# Changing a nanobody against a Tox-PL-2 domain-containing protein

The target is a Tox-PL-2 domain-containing protein from Cyanobacteriota.

Target sequence: MGSLSREEIYQALGNISIQFGNLECDKCAIALKSWSDGNGIEAKILKLRTKKRNDFFIISDRYGDSESITDNGIHYGVEVLGLVFDNLSPQGLPRDEWINDFSCRSGEFYLEELDNF

Starting nanobody, numbered sequentially along the chain: EVQLVESGGGVVQPGGSLRLSCAASGFTIRFRHLYWYRQAAGIERELIASIDGEGDTEYVDSVKGRFTISRDNSENTMYLQMNSLRAEDTGLYYCARKLITYTNPESSYLYWGQGTLVTVSS

In silico complex, binder last:
């Protein structure tokens, strides 16, 4: 049992991601980060937040536009080996595709990188 | 795949009307900042109308009162209603969406459709 391949890592992260539903992005990010740390794999938490304080809704192209993927204007993902994973799909996305998957009423976000929660 | 497809262009006489459509696929237009540009032969593309995520619209002076931008989220389509058309409105009309780069999240660039031709001639 050598080190995991990139494909094996992505599959494992995707399998974790599908265990979480809408509004569970923080729990999903914790699980993704914990799995990565346990396997000695660098993982970076990405915190996406609407720029305006009163803008509590985010729409995701992956999830569809019928309901918000947040109730407080915040969404988390975890970047591993150049792809960002979250609770909305089992496939990782490059950062630029990940951030552009989202829209909010103001059209503006802040993005913050966190080492841990 | 992300696409923007313009349609509704054609030949019309001065004073006539056309309605342009911009059908989006691969993303939802809800809350997106969207634009119409036009380009006459041999000159740079000109912004003519925009609609932001809150539904607020802006127009250049040359089209104010004659053109109306709108969107229909259920059809995932943006429109440009063009009334009282003039010869100077002739050109290739493009829709565009704003994209954000991660390396500078406050910067943006435009993703373009392929354009639809409007010819106003007597």
């Amino acid at each position: 049992m050598g080190s995991l391949s990139r494909e094996e890592i992505y599959q494992a992260l995707g399998n974790i991601s599908i265990q979480f539903g809408n509004l569970e992005c923080d729990k999903c990010a914790i699980a993704l980060k914990s799995w990565s740390d346990g396997n000695g794999i660098e993982a970076k938490i990405l915190k996406l937040r609407t720029k305006k304080r009163n803008d509590f809704f985010i729409i995701s192209d992956r999830y569809g536009d019928s309901e918000s993927i947040t109730d407080n204007g915040i969404h988390y993902g975890v970047e591993v080996l150049g792809l960002v994973f979250d609770n909305l799909s089992p496939q990782g996305l490059p950062r630029d595709e990940w951030i552009n998957d989202f829209s909010c009423r103001s059209g503006e976000f802040y993005l913050e990188e966190l080492d841990n929660f | 795949e992300v696409q923007l497809v313009e349609s509704g262009g054609g030949v019309v006489q001065p004073g006539g009307s056309l309605r342009l459509s911009c059908a989006a696929s691969g993303f939802t237009i809800r809350f997106r900042h969207l634009y119409w540009y036009r380009q006459a032969a041999g000159i740079e593309r000109e912004l003519i109308a925009s609609i932001d995520g809150e539904g607020d619209t802006e127009y250049v002076d040359s089209v104010k009162g004659r053109f109306t931008i709108s969107r229909d989220n259920s059809e995932n389509t943006m429109y440009l209603q063009m009334n009282s058309l003039r010869a100077e409105d002739t050109g290739l009309y493009y829709c565009a969406r704003k994209l954000i780069t991660y390396t500078n999240p406050e910067s943006s660039y435009l993703y373009w459709g392929q354009g639809t031709l409007v010819t106003v001639s007597s």

Nothing here is measured in a lab: the structures are computed, and each effect is judged by how a prediction model rates the interface.

## T28->S + I100->W

Problem: What does T28->S + I100->W, in CDR1 and CDR3, do to the starting nanobody?

Solution: It is expected to help, and becomes the current lead. S28 keeps threonine's hydrogen bonds to target D61 and D65, and W100 keeps the backbone hydrogen bond to target N100. These unchanged contacts do not explain the gain.

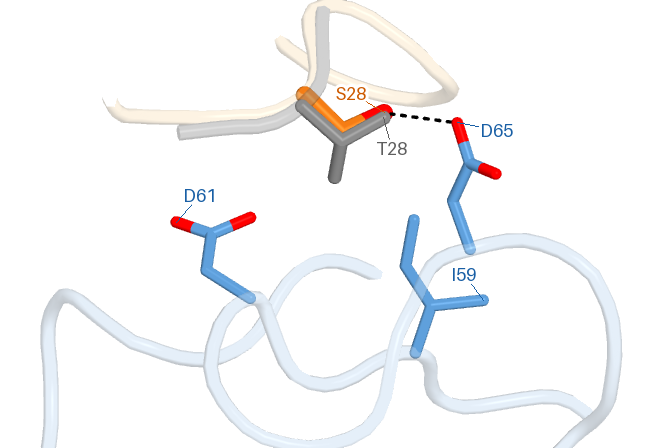
T28->S beside target I59, D61 and D65, with the old side chain gray, the new one orange and target residues blue. Throughout, dashed lines are the polar contacts of just the one model drawn; a bond that most other predictions lack is treated as absent in the text.

## E54->W + T101->H

Problem: How does E54->W + T101->H compare with the current lead?

Solution: Predicted binding is much weaker, so the lead stays. In CDR2, W54 rests against target R105 and S106 but gives up glutamate's salt bridge to target K52 and backbone hydrogen bond to R105. Binder position 101 only grazes target D96 either way, making the lost glutamate the likelier cause.

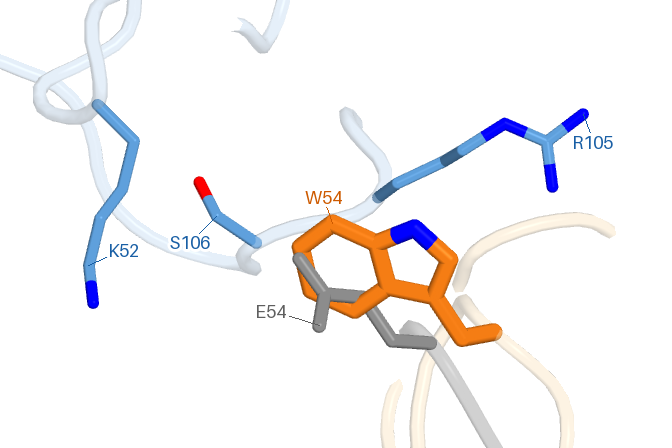
E54->W with target K52, R105 and S106.

## T103->Y + N104->G

Problem: T103->Y + N104->G adds a ring to CDR3 and removes the neighboring side chain. What follows?

Solution: The predicted effect is positive, and both changes carry forward. Neither new residue touches the target much, but binder W100 now lies against target I99 and F109, while binder Y102 trades contacts with target D96, I99 and L111 for R95. Glycine's flexibility may let the loop resettle, though neither change is tested alone.

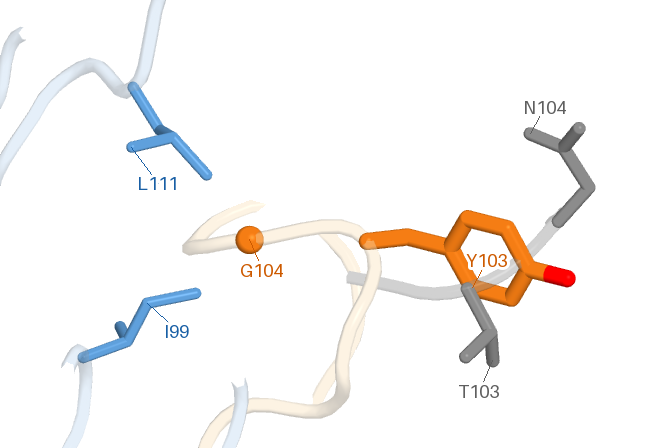
T103->Y + N104->G near target I99 and L111, with the old binder laid onto the new pose.

## F31->V + W100->S

Problem: What if two aromatic side chains shrink, as in F31->V + W100->S?

Solution: The variant is a far poorer predicted binder and cannot be placed reliably on the target. In the lead, F31 lies against target F57, I59, C104 and R105, and W100 against target I99 and F109. Smaller residues probably cover these largely nonpolar patches less well.

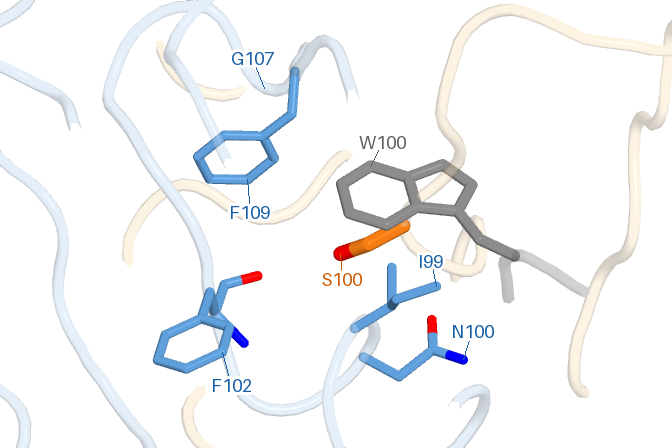
W100->S, laid onto the earlier pose, near target I99, N100, F102, G107 and F109.

## I29->V + S107->R

Problem: Does I29->V + S107->R make a difference?

Solution: It is expected to hurt, and is dropped. Neither binder position touches the target steadily before or after, so the contacts offer no explanation.

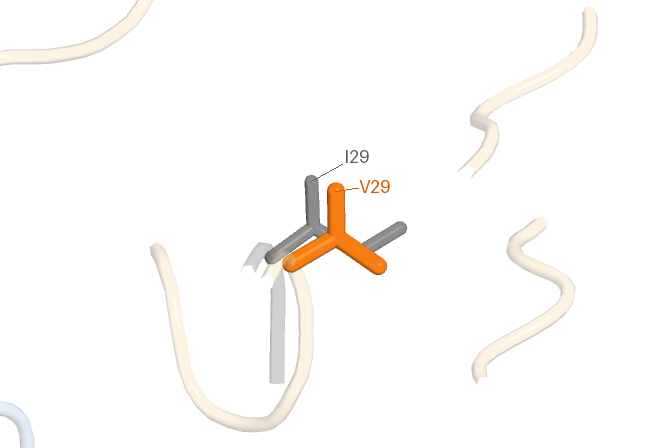
I29->V, with no target residue close enough to draw.

## R30->Y + W100->N

Problem: R30->Y + W100->N puts a ring into CDR1 and takes one from CDR3. How does it fare?

Solution: The predicted effect is strongly negative. Y30 keeps the contacts with target I59 and S103 but loses arginine's hydrogen bond to the target D65 backbone. The new asparagine retains tryptophan's contacts and adds hydrogen bonds to the target backbone at I99 and F102, while binder P105 leaves target F109. Added hydrogen bonds do not guarantee a better prediction.

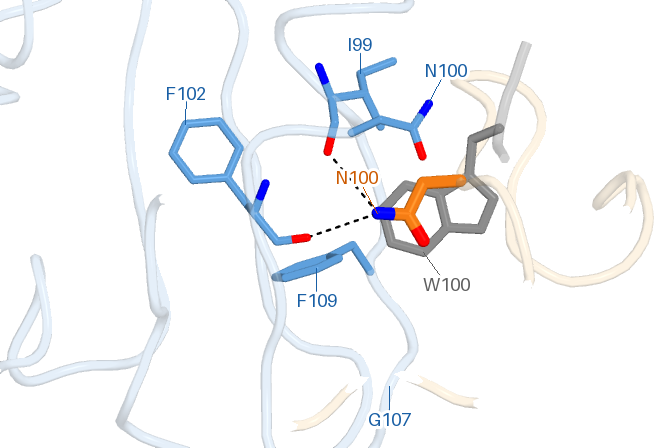
W100->N among target I99, N100, F102, G107 and F109.

## D52->I + G55->D + E106->P

Problem: What comes of D52->I + G55->D + E106->P, spanning CDR2 and CDR3?

Solution: Predicted binding is stronger, and this variant becomes the lead. None of these positions contacts the target steadily, so the effect is probably indirect, perhaps through loop shape. Binder F31 gains contact with target S103, and binder R32 and H33 gain hydrogen bonds to the target backbone at D101 and G107, respectively. Meanwhile, binder E54 loses its salt bridge to target K52, and binder W100 leaves target I99 and F109.

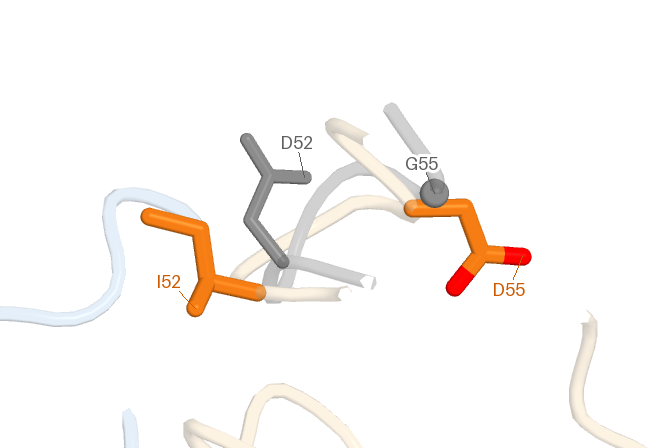
D52->I + G55->D, with no target residue near enough to show.

## W100->Y + Y103->I

Problem: Where does W100->Y + Y103->I leave the design?

Solution: Predicted binding is about the same, and the lead is retained. Y100 keeps the backbone hydrogen bond to target N100. I103 still touches target D96 but loses tyrosine's packing and hydrogen bond at target R95. Neither replaced residue seems uniquely required, although the changes could offset each other.

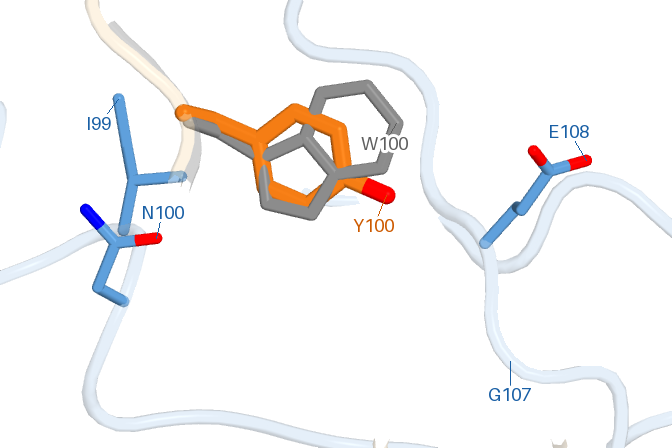
W100->Y near target I99, N100, G107 and E108.

## E54->Y + Y103->F

Problem: Is E54->Y + Y103->F expected to help or hurt?

Solution: It is expected to hurt considerably. Y54 still leans on target R105, but without the salt bridge and backbone hydrogen bond that glutamate makes there. F103 stays against target R95 and D96 but loses the hydrogen bond to R95. Since the I103 variant loses that bond without evident cost, suspicion falls mainly on binder position 54.

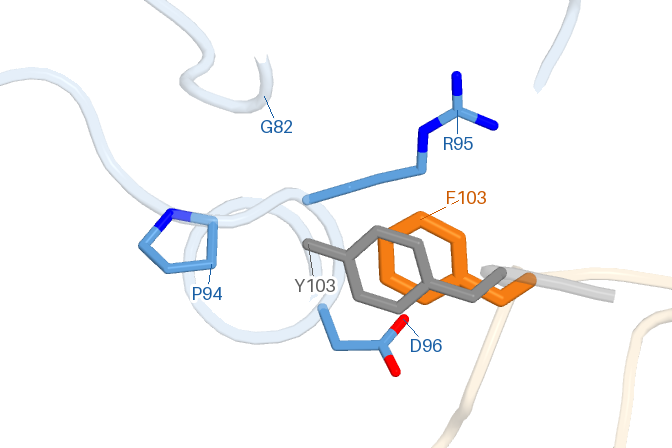
Y103->F with target G82, P94, R95 and D96.

## G53->Q + Y102->I

Problem: How does the lead respond to G53->Q + Y102->I?

Solution: Predicted binding is far weaker, with no dependable bound arrangement. In the lead, G53 skims target residues C104 to G107, and Y102 lies against target I99 and L111. Glutamine may crowd the first site, and isoleucine may fit the second poorly, but the two cannot be separated here.

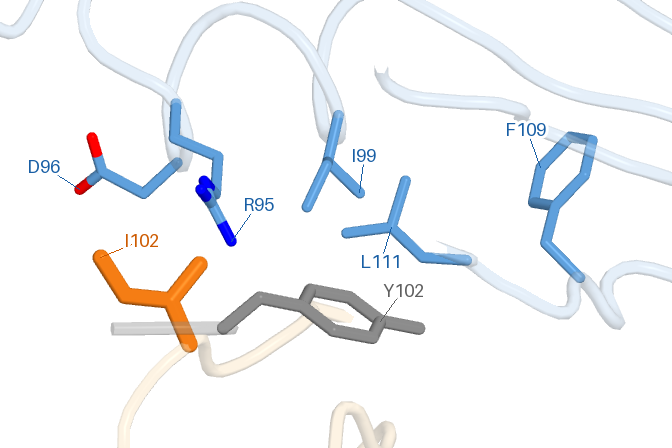
Y102->I with target R95, D96, I99, F109 and L111.

## R30->Y + Y103->K

Problem: R30->Y + Y103->K moves a positive charge from CDR1 to CDR3. With what result?

Solution: This is a much poorer predicted binder. Y30 again lacks the hydrogen bond to the target D65 backbone, and binder S28 loses hold of D65 too. K103 only brushes target D96, where tyrosine covers both R95 and D96. Both Y30 variants suggest that arginine's reach to target D65 matters, though neither isolates it.

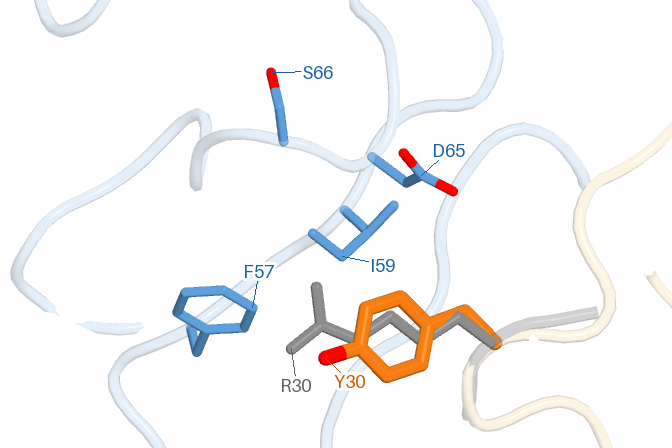
R30->Y beside target F57, I59, D65 and S66.

## F27->L + R32->L + L99->V

Problem: What do the aliphatic replacements F27->L + R32->L + L99->V bring?

Solution: The predicted effect is large and negative, and the binder's placement becomes uncertain. In the lead, R32 forms a salt bridge with target D61 and hydrogen bonds to the target backbone at N100, D101 and F102. A leucine side chain can do neither. That probably matters more than altering binder F27, which grazes target D61, or binder L99, which rests on target N100.

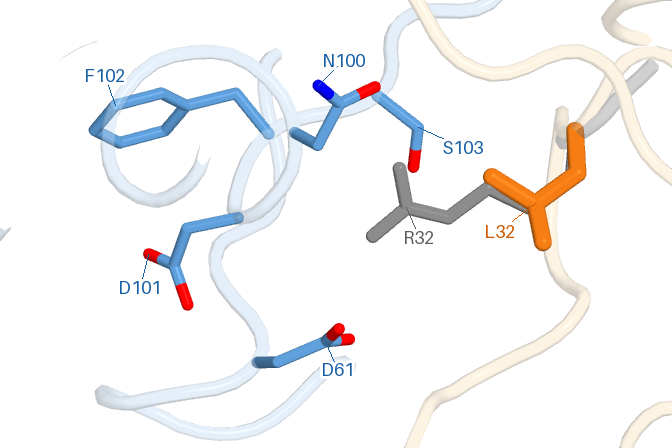
R32->L with target D61, N100, D101, F102 and S103.

## F31->N + G53->Y

Problem: What happens when F31->N + G53->Y removes one ring and adds another?

Solution: Predicted binding is much weaker. N31 merely grazes target D65 and S103, giving up phenylalanine's broad packing, and binder R30 loses target I59 and S103 while gaining a salt bridge to target D65. Y53 does meet target C104 and R105, but apparently cannot make up for the disturbed CDR1, and its bulk may contribute to that disturbance.

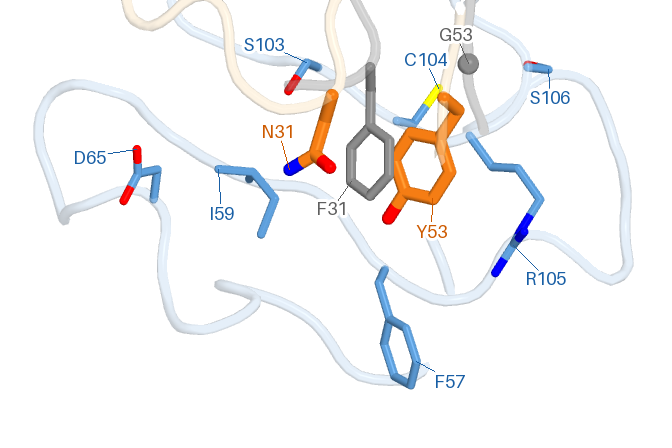
F31->N + G53->Y among target F57, I59, D65 and S103 to S106.

## R32->A + G53->D + E54->Q

Problem: How do the altered charges of R32->A + G53->D + E54->Q play out?

Solution: They are expected to hurt greatly, and no trustworthy complex emerges. Alanine cannot reproduce arginine's salt bridge to target D61, nor glutamine glutamate's bridge to target R105. Aspartate also adds bulk beside that target loop. Any of these could contribute.

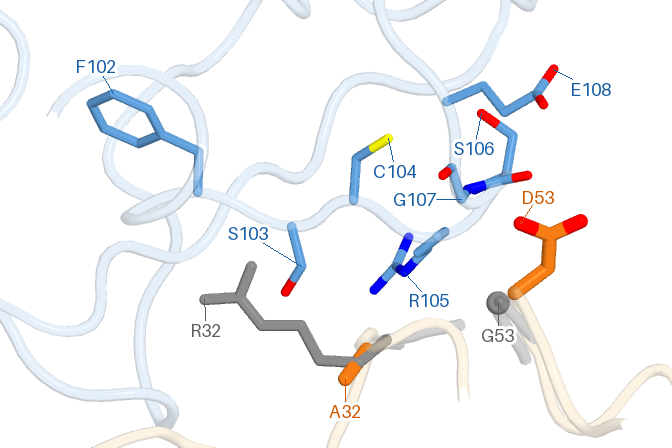
R32->A + G53->D, laid onto the earlier pose, along target F102 to E108.

## F31->N + R32->Y

Problem: F31->N + R32->Y shifts the aromatic ring one place along CDR1. What is the effect?

Solution: The variant is a far poorer predicted binder, with no reliable position on the target. It replaces both the phenylalanine lying on target F57 and I59 and the arginine paired with target D61. An uncharged tyrosine at binder position 32 presumably fills neither role.

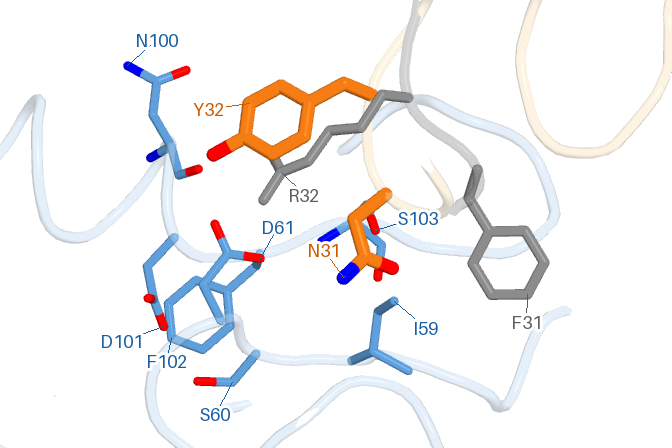
F31->N + R32->Y, laid onto the earlier pose, near target I59 to D61 and N100 to S103.

## F27->K + W100->S

Problem: What if F27->K + W100->S swaps two aromatics for polar residues?

Solution: The predicted effect is strongly negative. K27 moves against target D61, but binder S28 loses its backbone hydrogen bond there. S100 hardly reaches target N100, and binder R97 and T101 lose their hydrogen bonds to target N100 and D96, respectively. A bulky residue at binder position 100 may help hold CDR3 in place.

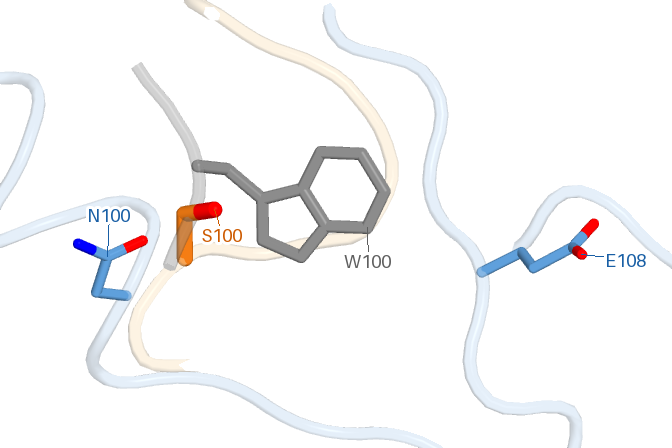
W100->S near target N100 and E108.

## S28->T + G53->R

Problem: S28->T + G53->R restores a starting residue and adds an arginine. How does it compare?

Solution: Predicted binding is far weaker, and the modelled complex is unreliable. Threonine makes the same contacts in the starting design as serine does in the lead, which points to G53->R. A long, positive side chain may crowd the target loop and repel its R105.

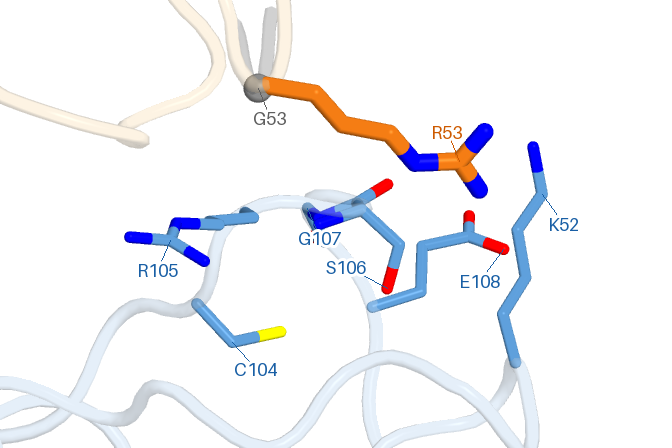
G53->R, laid onto the earlier pose, near target K52 and C104 to E108.

## S28->R + W100->Q + T101->Y

Problem: Which way does S28->R + W100->Q + T101->Y move the prediction?

Solution: It is expected to hurt. R28 gains a salt bridge with target D65, and Q100 keeps the backbone hydrogen bond to target N100. However, Y101 replaces threonine's hydrogen bond to target D96 with packing, and binder Y102 and H33 lose hydrogen bonds to target D96 and G107, respectively. These losses may outweigh the new charge pair.

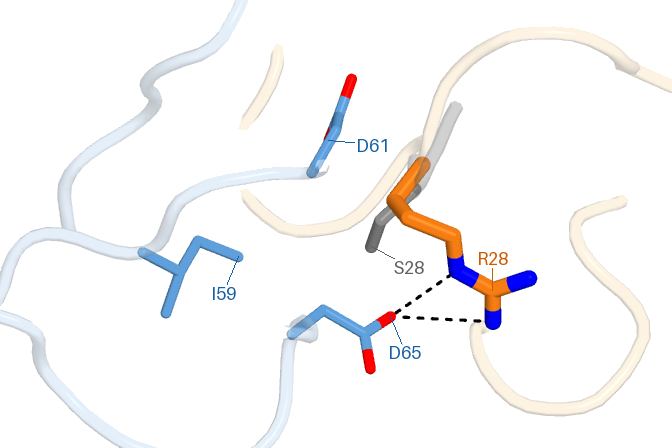
S28->R beside target I59, D61 and D65.

## F31->L + T101->H

Problem: What does F31->L + T101->H do to the lead?

Solution: The predicted effect is negative, so neither change is kept. L31 touches the same target residues as phenylalanine, and H101 still hydrogen bonds to target D96. Binder R30 now sits near the like charge of target R105, a possible cost, but the contacts give no clear explanation.

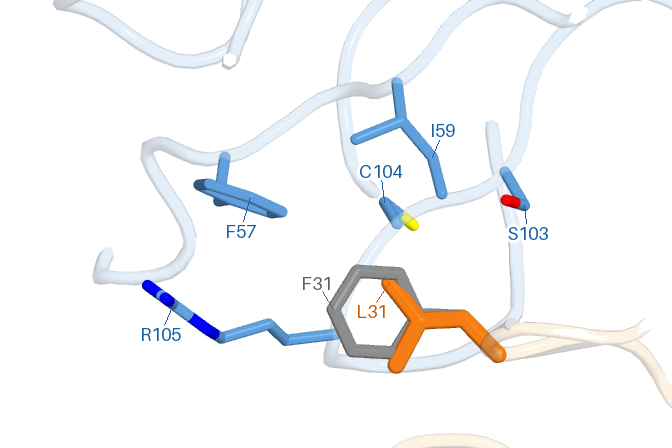
F31->L among target F57, I59, S103, C104 and R105.

## What this target wants from a binder

The best design carries T28->S + D52->I + G55->D + I100->W + T103->Y + N104->G + E106->P, and is a far better predicted binder than the start.

Final sequence: EVQLVESGGGVVQPGGSLRLSCAASGFSIRFRHLYWYRQAAGIERELIASIIGEDDTEYVDSVKGRFTISRDNSENTMYLQMNSLRAEDTGLYYCARKLWTYYGPPSSYLYWGQGTLVTVSS

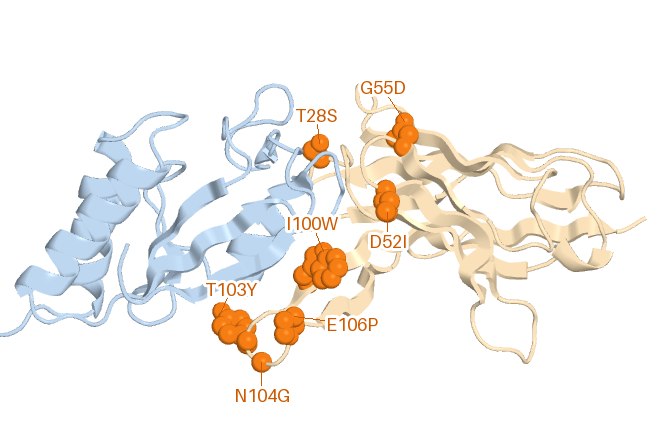
The whole final complex, with the target pale blue, the binder pale orange and side chains that differ from the start as orange spheres.

In CDR1, the predictions favor serine at 28 beside target D61 and D65, arginine at 30 reaching the target D65 backbone, and phenylalanine at 31 against target F57, I59 and S103 to R105. They also favor arginine at 32, linking target D61 with the target backbone from N100 to F102. In CDR2, they favor glycine at 53, where room appears limited, and glutamate at 54, facing target R105.

In CDR3, the favored design meets target R95, D96, I99, N100 and L111 through binder R97 and L99 to Y103. A large aromatic appears suitable at binder position 100, with a hydrogen-bonding threonine at 101 and tyrosine at 102. Position 103 seems to accept tyrosine or isoleucine.

The predictions disfavor variants that replace binder R30, F31, R32 or E54, add a side chain at 53, or put serine, asparagine or glutamine at 100. Because every variant combines changes, these preferences remain inferences. The predicted gains come from variants that keep the central residues and change positions around them, including some with no steady target contact.